Substitutions in a minibinder against a bacterial cupin domain protein

The starting design was a helical minibinder of 63 residues, modelled against a bacterial cupin domain-containing protein. All structures and binding effects described here were predicted by computation, and none was measured in a laboratory.

Target sequence: MTYTPHEGPPETELQQTETGKRAAGPGWFVVNAREAPWERLEGGGQATLLEPKQHRFEQLGVNVHVLSPGEPSTKYHGESAQEGFLVISGECTLLVEGAERTLRAWDFFHCPAWTHHAIVGAGDGPCAIVMIGHRPDEEIDYPADPAAASYGAAADPPTNSGREAYADWPESAEVAYQEGWLPQVNRG

Starting binder sequence: MTKEELLDKMIDEYGDEFISDNPKVNMIFQGSSKKSAAKDFLDEFEDFVKEKDKDLLEEYLNA

Structure prediction before any mutation:
Amino acid sequence: MTYTPHEGPPETELQQTETGKRAAGPGWFVVNAREAPWERLEGGGQATLLEPKQHRFEQLGVNVHVLSPGEPSTKYHGESAQEGFLVISGECTLLVEGAERTLRAWDFFHCPAWTHHAIVGAGDGPCAIVMIGHRPDEEIDYPADPAAASYGAAADPPTNSGREAYADWPESAEVAYQEGWLPQVNRG
Amino acid sequence: MTKEELLDKMIDEYGDEFISDNPKVNMIFQGSSKKSAAKDFLDEFEDFVKEKDKDLLEEYLNA
Repeated sequence: MTYTPHEGPPETELQQTETGKRAAGPGWFVVNAREAPWERLEGGGQATLLEPKQHRFEQLGVNVHVLSPGEPSTKYHGESAQEGFLVISGECTLLVEGAERTLRAWDFFHCPAWTHHAIVGAGDGPCAIVMIGHRPDEEIDYPADPAAASYGAAADPPTNSGREAYADWPESAEVAYQEGWLPQVNRG
Repeated sequence: MTKEELLDKMIDEYGDEFISDNPKVNMIFQGSSKKSAAKDFLDEFEDFVKEKDKDLLEEYLNA
């Protein structure tokens, strides 16, 4: 059996924008989440914009969400793809298939396809969560859920359309990182 | 190419940028597939492709 090498991609350049550093191409890169642009939704927290605009990640969507107490990250939903959620700091409430769980730093939620869920910030301050999703995720279901509805985080009526499910949420805006969203680290 | 094949080509070439450049679409589909986003917002996606690649959009509409 003969070794056949596989060529890796080149490094892609980060471009400084008004809101942070963003990769411009499909190659590999390293960016600090505090230096990346973020997308902020009034009443719904904010998430990193890690992916190049023209070259979103092909197999895994990845972002860091930060939620203040009471802020839902999404409408209650399930999708055809697997997701994973790792809490980095703070506290949140997981609404999942009629159950409610408090998650804290280093709790991991494994979310197989069609597991209906929503995550809402809780506790006394921001909750930071790494969210990972398999791509493609070609089908989505937005069912009714009374618990999620109490946070403004459920579709009414139920739908398979994100356009319909989020019609009552405001538009987001691109913003720079604000100190206090993520826990402090020593850079030593 | 069939109409569905042309739609897939438009999605492959412009779907990522469509999501990234449209705040409401990005809010909903940041973590999701570009195919879902394009289909859920098809009229807006067609307008986006028209601005970027008028010839491809016309081929799609005529298929």

The binder's first helix lay along the target loop from Lys53 to Arg56. Its second helix set Met27 against target Leu41, Tyr166 and Trp169. Further along, binder Ser36 hydrogen-bonded to the backbone of target Asp137 and Glu138, while binder Asp40, Phe41 and Glu44 gathered around target Arg163. Each design was built on and compared with the template, meaning the best sequence so far.

Introducing threonine in place of Asp16 lowered the binder's predicted affinity. From the first helix, the aspartate had packed on target Gln54 and Arg56, forming a salt bridge with the arginine and a hydrogen bond to its backbone. Threonine could not be placed reliably, though the missing charge was a plausible cause.

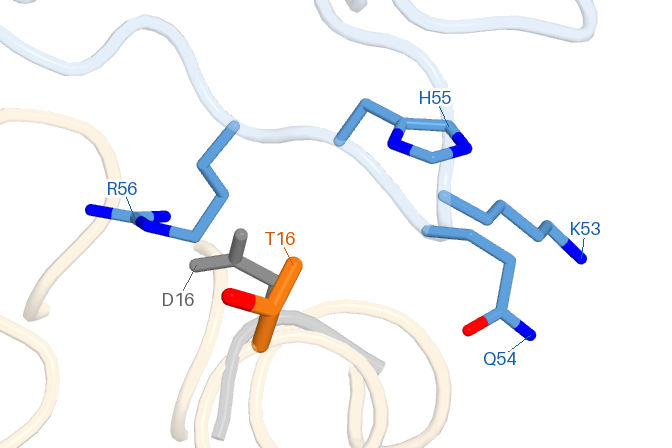
Threonine in place of binder Asp16 near target Lys53 to Arg56, with the old side chain gray, the new one orange and target residues blue. Throughout, dashed lines are the polar contacts of just the one model drawn; only those that persist from model to model count as bonds in the text.

The variant with asparagine in place of Asp16 showed reduced binding in the model. Asparagine still packed on target Gln54 and Arg56, but the salt bridge and hydrogen bond were gone. Because the two side chains are so alike in shape, this pointed to the negative charge.

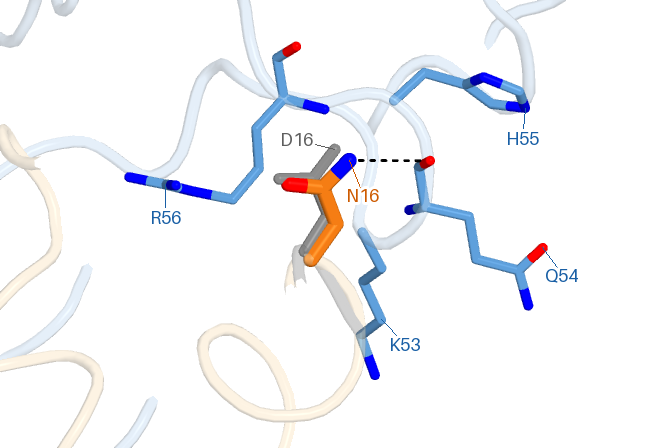
Asparagine in place of binder Asp16, near target Gln54 and Arg56.

Incorporating glutamine in place of Glu17 left predicted affinity about the same. This first-helix position kept its backbone-to-backbone hydrogen bond with target Lys53, which needs no particular side chain. A new hydrogen bond to target Gln54 may have been offset by the loss of binder Asp21's salt bridge with Lys53.

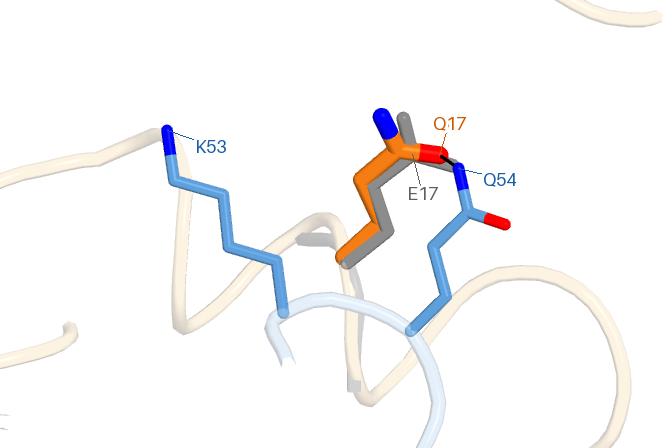
Glutamine in place of binder Glu17, near target Lys53 and Gln54.

Phenylalanine in place of Met27 was a probable impairment to predicted binding. The ring kept target Leu41 but traded Tyr166 and Trp169 for Glu39, His65 and Ser172. Flexible methionine apparently fitted against the target's aromatic residues in a way that a rigid ring could not.

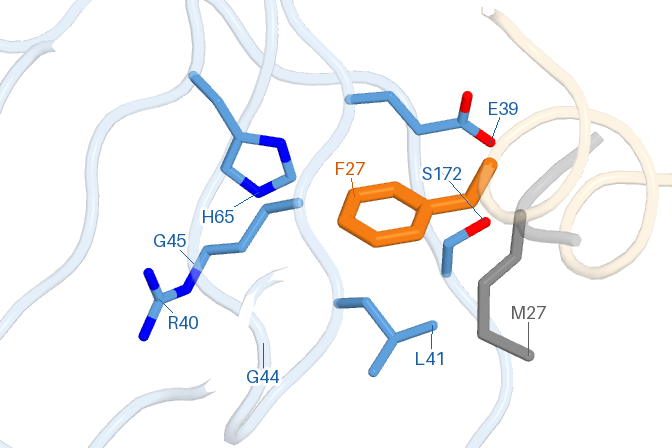
Phenylalanine in place of binder Met27, near target Glu39, Leu41, His65 and Ser172.

Introducing tyrosine in place of Asp40 lowered computed affinity. In the third helix, the aspartate had hydrogen-bonded to target Ser161 and the backbone of Gly162 and Arg163, a helix start well suited to a small, negative group. Tyrosine gave up those bonds and reached toward target Ile140 and Asn160, while binder Met27 lost touch with target Tyr166.

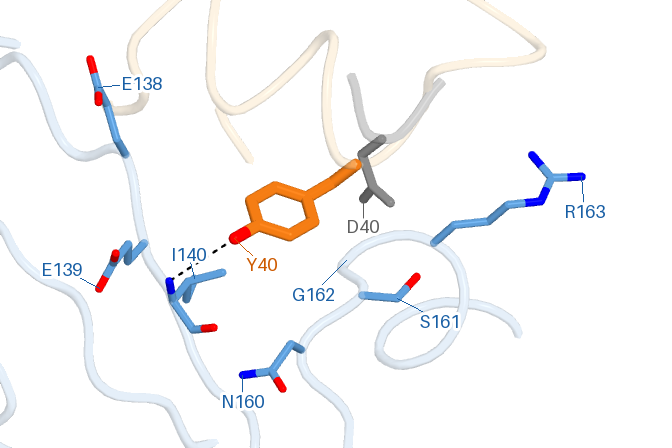
Tyrosine in place of binder Asp40, near target Ile140 and Asn160 to Arg163.

The variant with glutamine in place of Ile19 showed greatly reduced predicted binding. The first-helix isoleucine had packed on target Arg56, and no dependable placement emerged for glutamine. A polar residue may have unsettled the binder's own packing, but the contacts did not explain so large a drop.

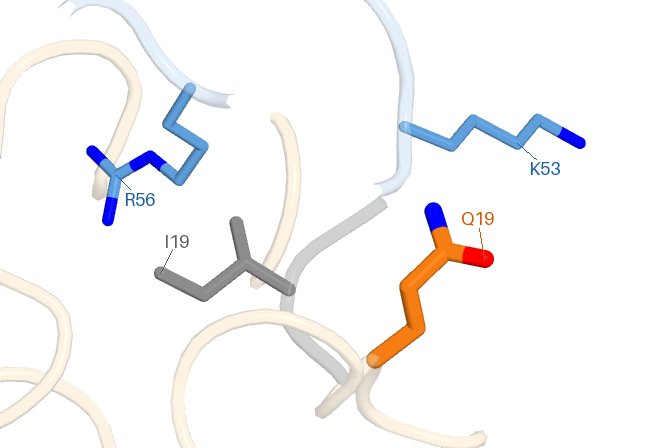
Glutamine in place of binder Ile19, near target Lys53 and Arg56.

Incorporating glutamate in place of Asp21 did not appreciably alter modelled affinity. Either acid formed a salt bridge from the first helix to target Lys53, suggesting that the flexible lysine could accommodate the extra length.

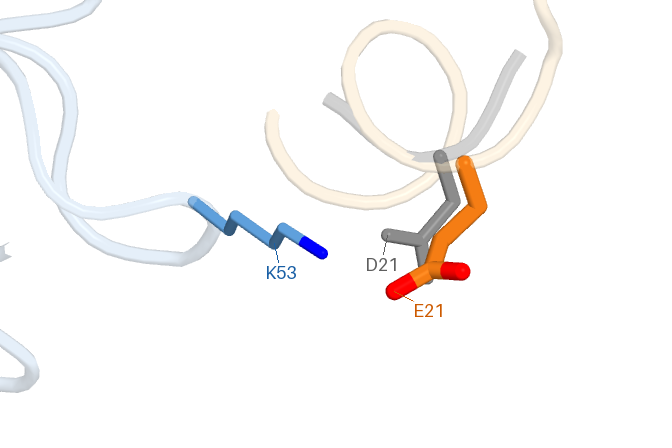
Glutamate in place of binder Asp21, near target Lys53.

Valine in place of Asp16 probably impaired binding, according to the prediction. It packed on target Gln54 and Arg56 without the aspartate's polar bonds, and neighboring binder Glu17 lost its backbone bond with target Lys53. Like threonine and asparagine, valine offered the arginine no countercharge. The starting sequence remained the template.

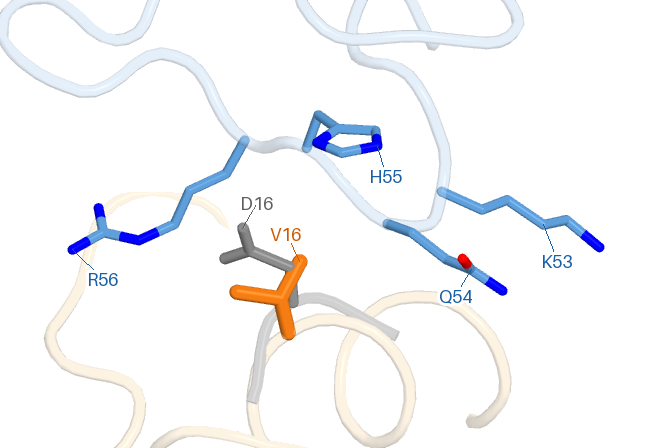
Valine in place of binder Asp16, near target Gln54 and Arg56.

Introducing leucine in place of Ser36 raised predicted affinity. The third-helix serine's hydrogen bonds to the backbone of target Asp137 and Glu138 gave way to packing against those residues, and binder Ser33 picked up a bond to the Asp137 backbone. Even acidic residues offer nonpolar carbon to pack on, and leucine may also have steadied the helix. This design became the template.

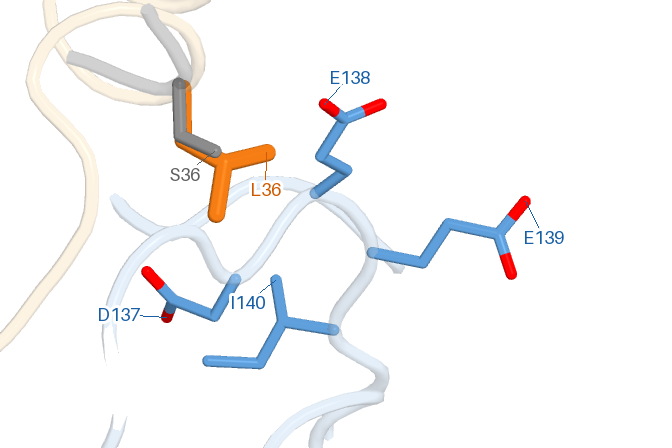
Leucine in place of binder Ser36, near target Asp137 to Ile140.

The variant with tyrosine in place of Phe41 showed essentially unchanged predicted binding. Both rings packed on target Arg163 from a binder loop. Aromatic faces pair well with arginine's flat, positive group, and the hydroxyl seemed to add little.

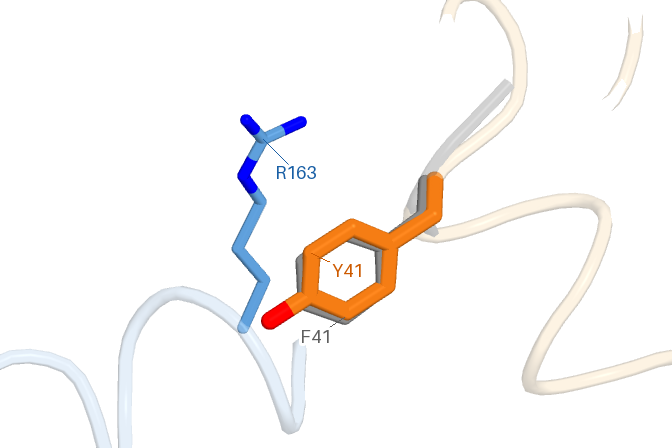
Tyrosine in place of binder Phe41, near target Arg163.

Incorporating glycine in place of Ser32 boosted computed affinity. In the template, this loop serine hydrogen-bonded to target Arg56 through its backbone, and glycine did the same. Binder Leu36 shifted from target Asp137 to Glu139, while binder Asp40 lost its bond to target Ser161. The contacts did not account for the gain, though glycine may have eased the loop's turn. The substitution joined Leu36 in the template.

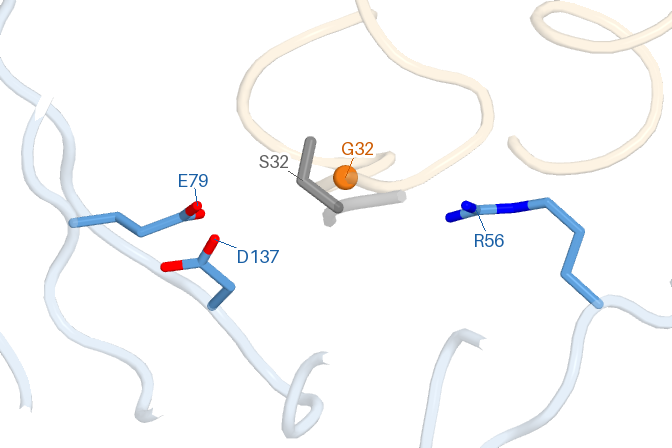
Glycine in place of binder Ser32, near target Arg56, Glu79 and Asp137.

Asparagine in place of Phe41 was a probable impairment, and a large one in the model. The short amide hardly reached target Arg163, and binder Met27 lost contact with target Tyr166. Set beside the tolerated tyrosine, this suggested that the position needed a broad ring.

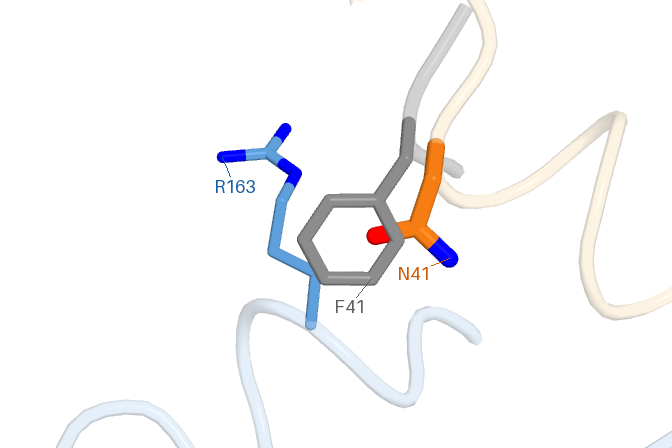
Asparagine in place of binder Phe41, near target Arg163.

Introducing proline in place of the binder's Lys54 kept predicted affinity about level. Neither residue made lasting contact with the target from this spot in the fifth helix, which likely explained the indifference.

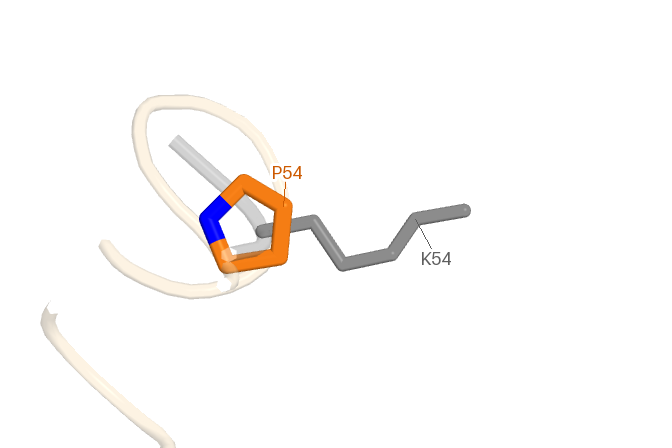
Proline in place of binder Lys54, with no target residue close enough to draw.

The variant with histidine in place of Asn26 showed reduced modelled binding. In the template, this second-helix asparagine only grazed target Glu39 and Leu49. Histidine packed on Glu39 and hydrogen-bonded to it, but binder Met27 lost its backbone bond to that residue, binder Pro23 left target Glu171, and binder Gln30 left target Leu49. The ring seemed to gain its contact at its neighbors' expense.

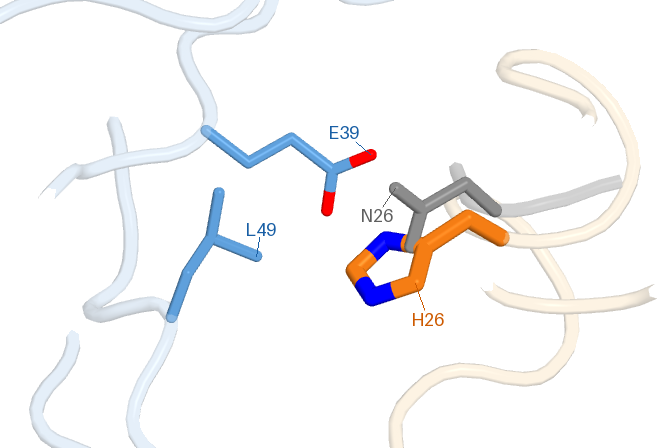
Histidine in place of binder Asn26, near target Glu39 and Leu49.

Incorporating isoleucine in place of Leu36 reduced predicted affinity. It packed on target Glu138, Glu139 and Ile140 as leucine had, and added Asp137, so lost contact was not the explanation. Isoleucine branches next to the backbone and may have suited the third helix less well.

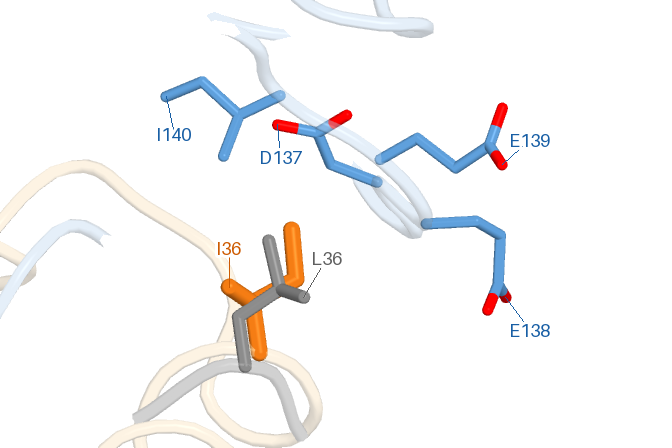
Isoleucine in place of binder Leu36, near target Asp137 to Ile140.

Tryptophan in place of Gln30 probably impaired computed binding. This loop position kept its backbone bonds to target Arg56 and Arg135, but its packing moved from target Leu49 to Asn63. Binder Pro23 lost target Glu171 and binder Met27 lost its bond to target Glu39, suggesting that the bulky ring displaced the second helix.

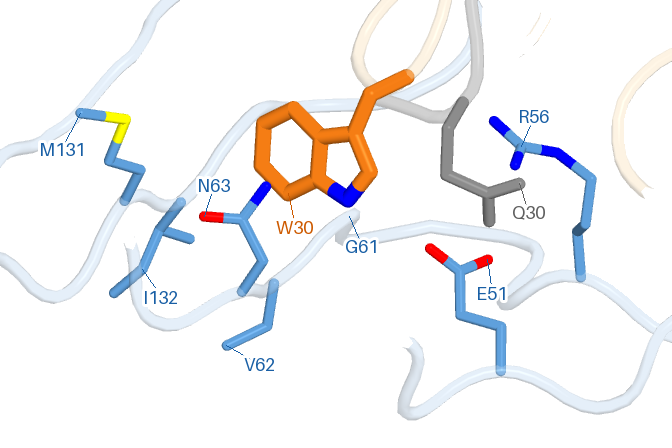
Tryptophan in place of binder Gln30, near target Arg56 and Asn63.

Introducing glutamine in place of Asn26 raised predicted affinity. The longer amide packed on target Glu39, which asparagine had only brushed. Histidine had also reached it, but flexible glutamine apparently did so without disturbing the surrounding contacts. This substitution was carried forward.

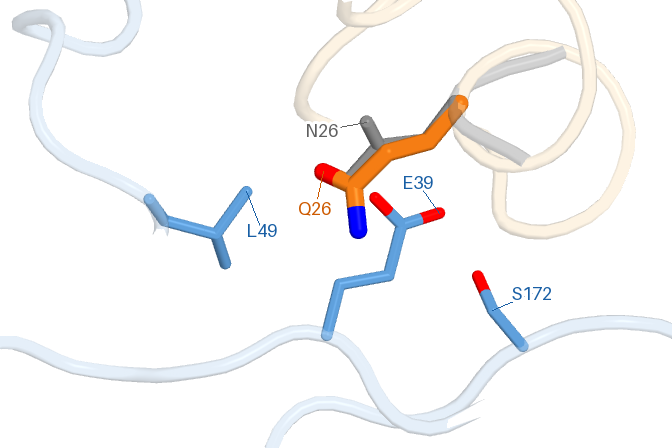
Glutamine in place of binder Asn26, near target Glu39, Leu49 and Ser172.

That design, combining Gln26, Gly32 and Leu36, was the best overall. It was predicted to bind far better than the starting design, with a confidently modelled interface.

Final binder sequence: MTKEELLDKMIDEYGDEFISDNPKVQMIFQGGSKKLAAKDFLDEFEDFVKEKDKDLLEEYLNA

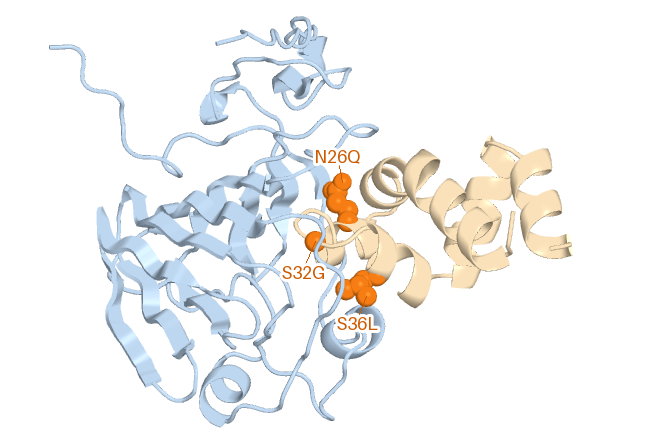
The whole final complex, with the target pale blue, the binder pale orange and the side chains that differ from the start as orange spheres.

The predictions favored a binder that engaged both target Arg56 and Arg163. At Arg56, that meant aspartate at binder position 16, backed by backbone hydrogen bonds from positions 29, 30 and 32, the last preferably glycine. At Arg163, it meant Asp40 capping the target helix and phenylalanine or tyrosine at position 41, alongside the untested salt bridge from Glu44. Binder Met27 suited the hydrophobic patch of target Leu41, Tyr166 and Trp169, binder Gln26 suited target Glu39, and binder Leu36 suited the target loop from Glu138 to Ile140.

Binder positions 17, 21 and 54 tolerated the substitutions tried. The predictions argued against a neutral residue at 16, a polar replacement for Ile19, a small polar residue at 41, isoleucine at 36, and rings at 26, 27, 30 or 40, where new contacts came at the cost of existing ones.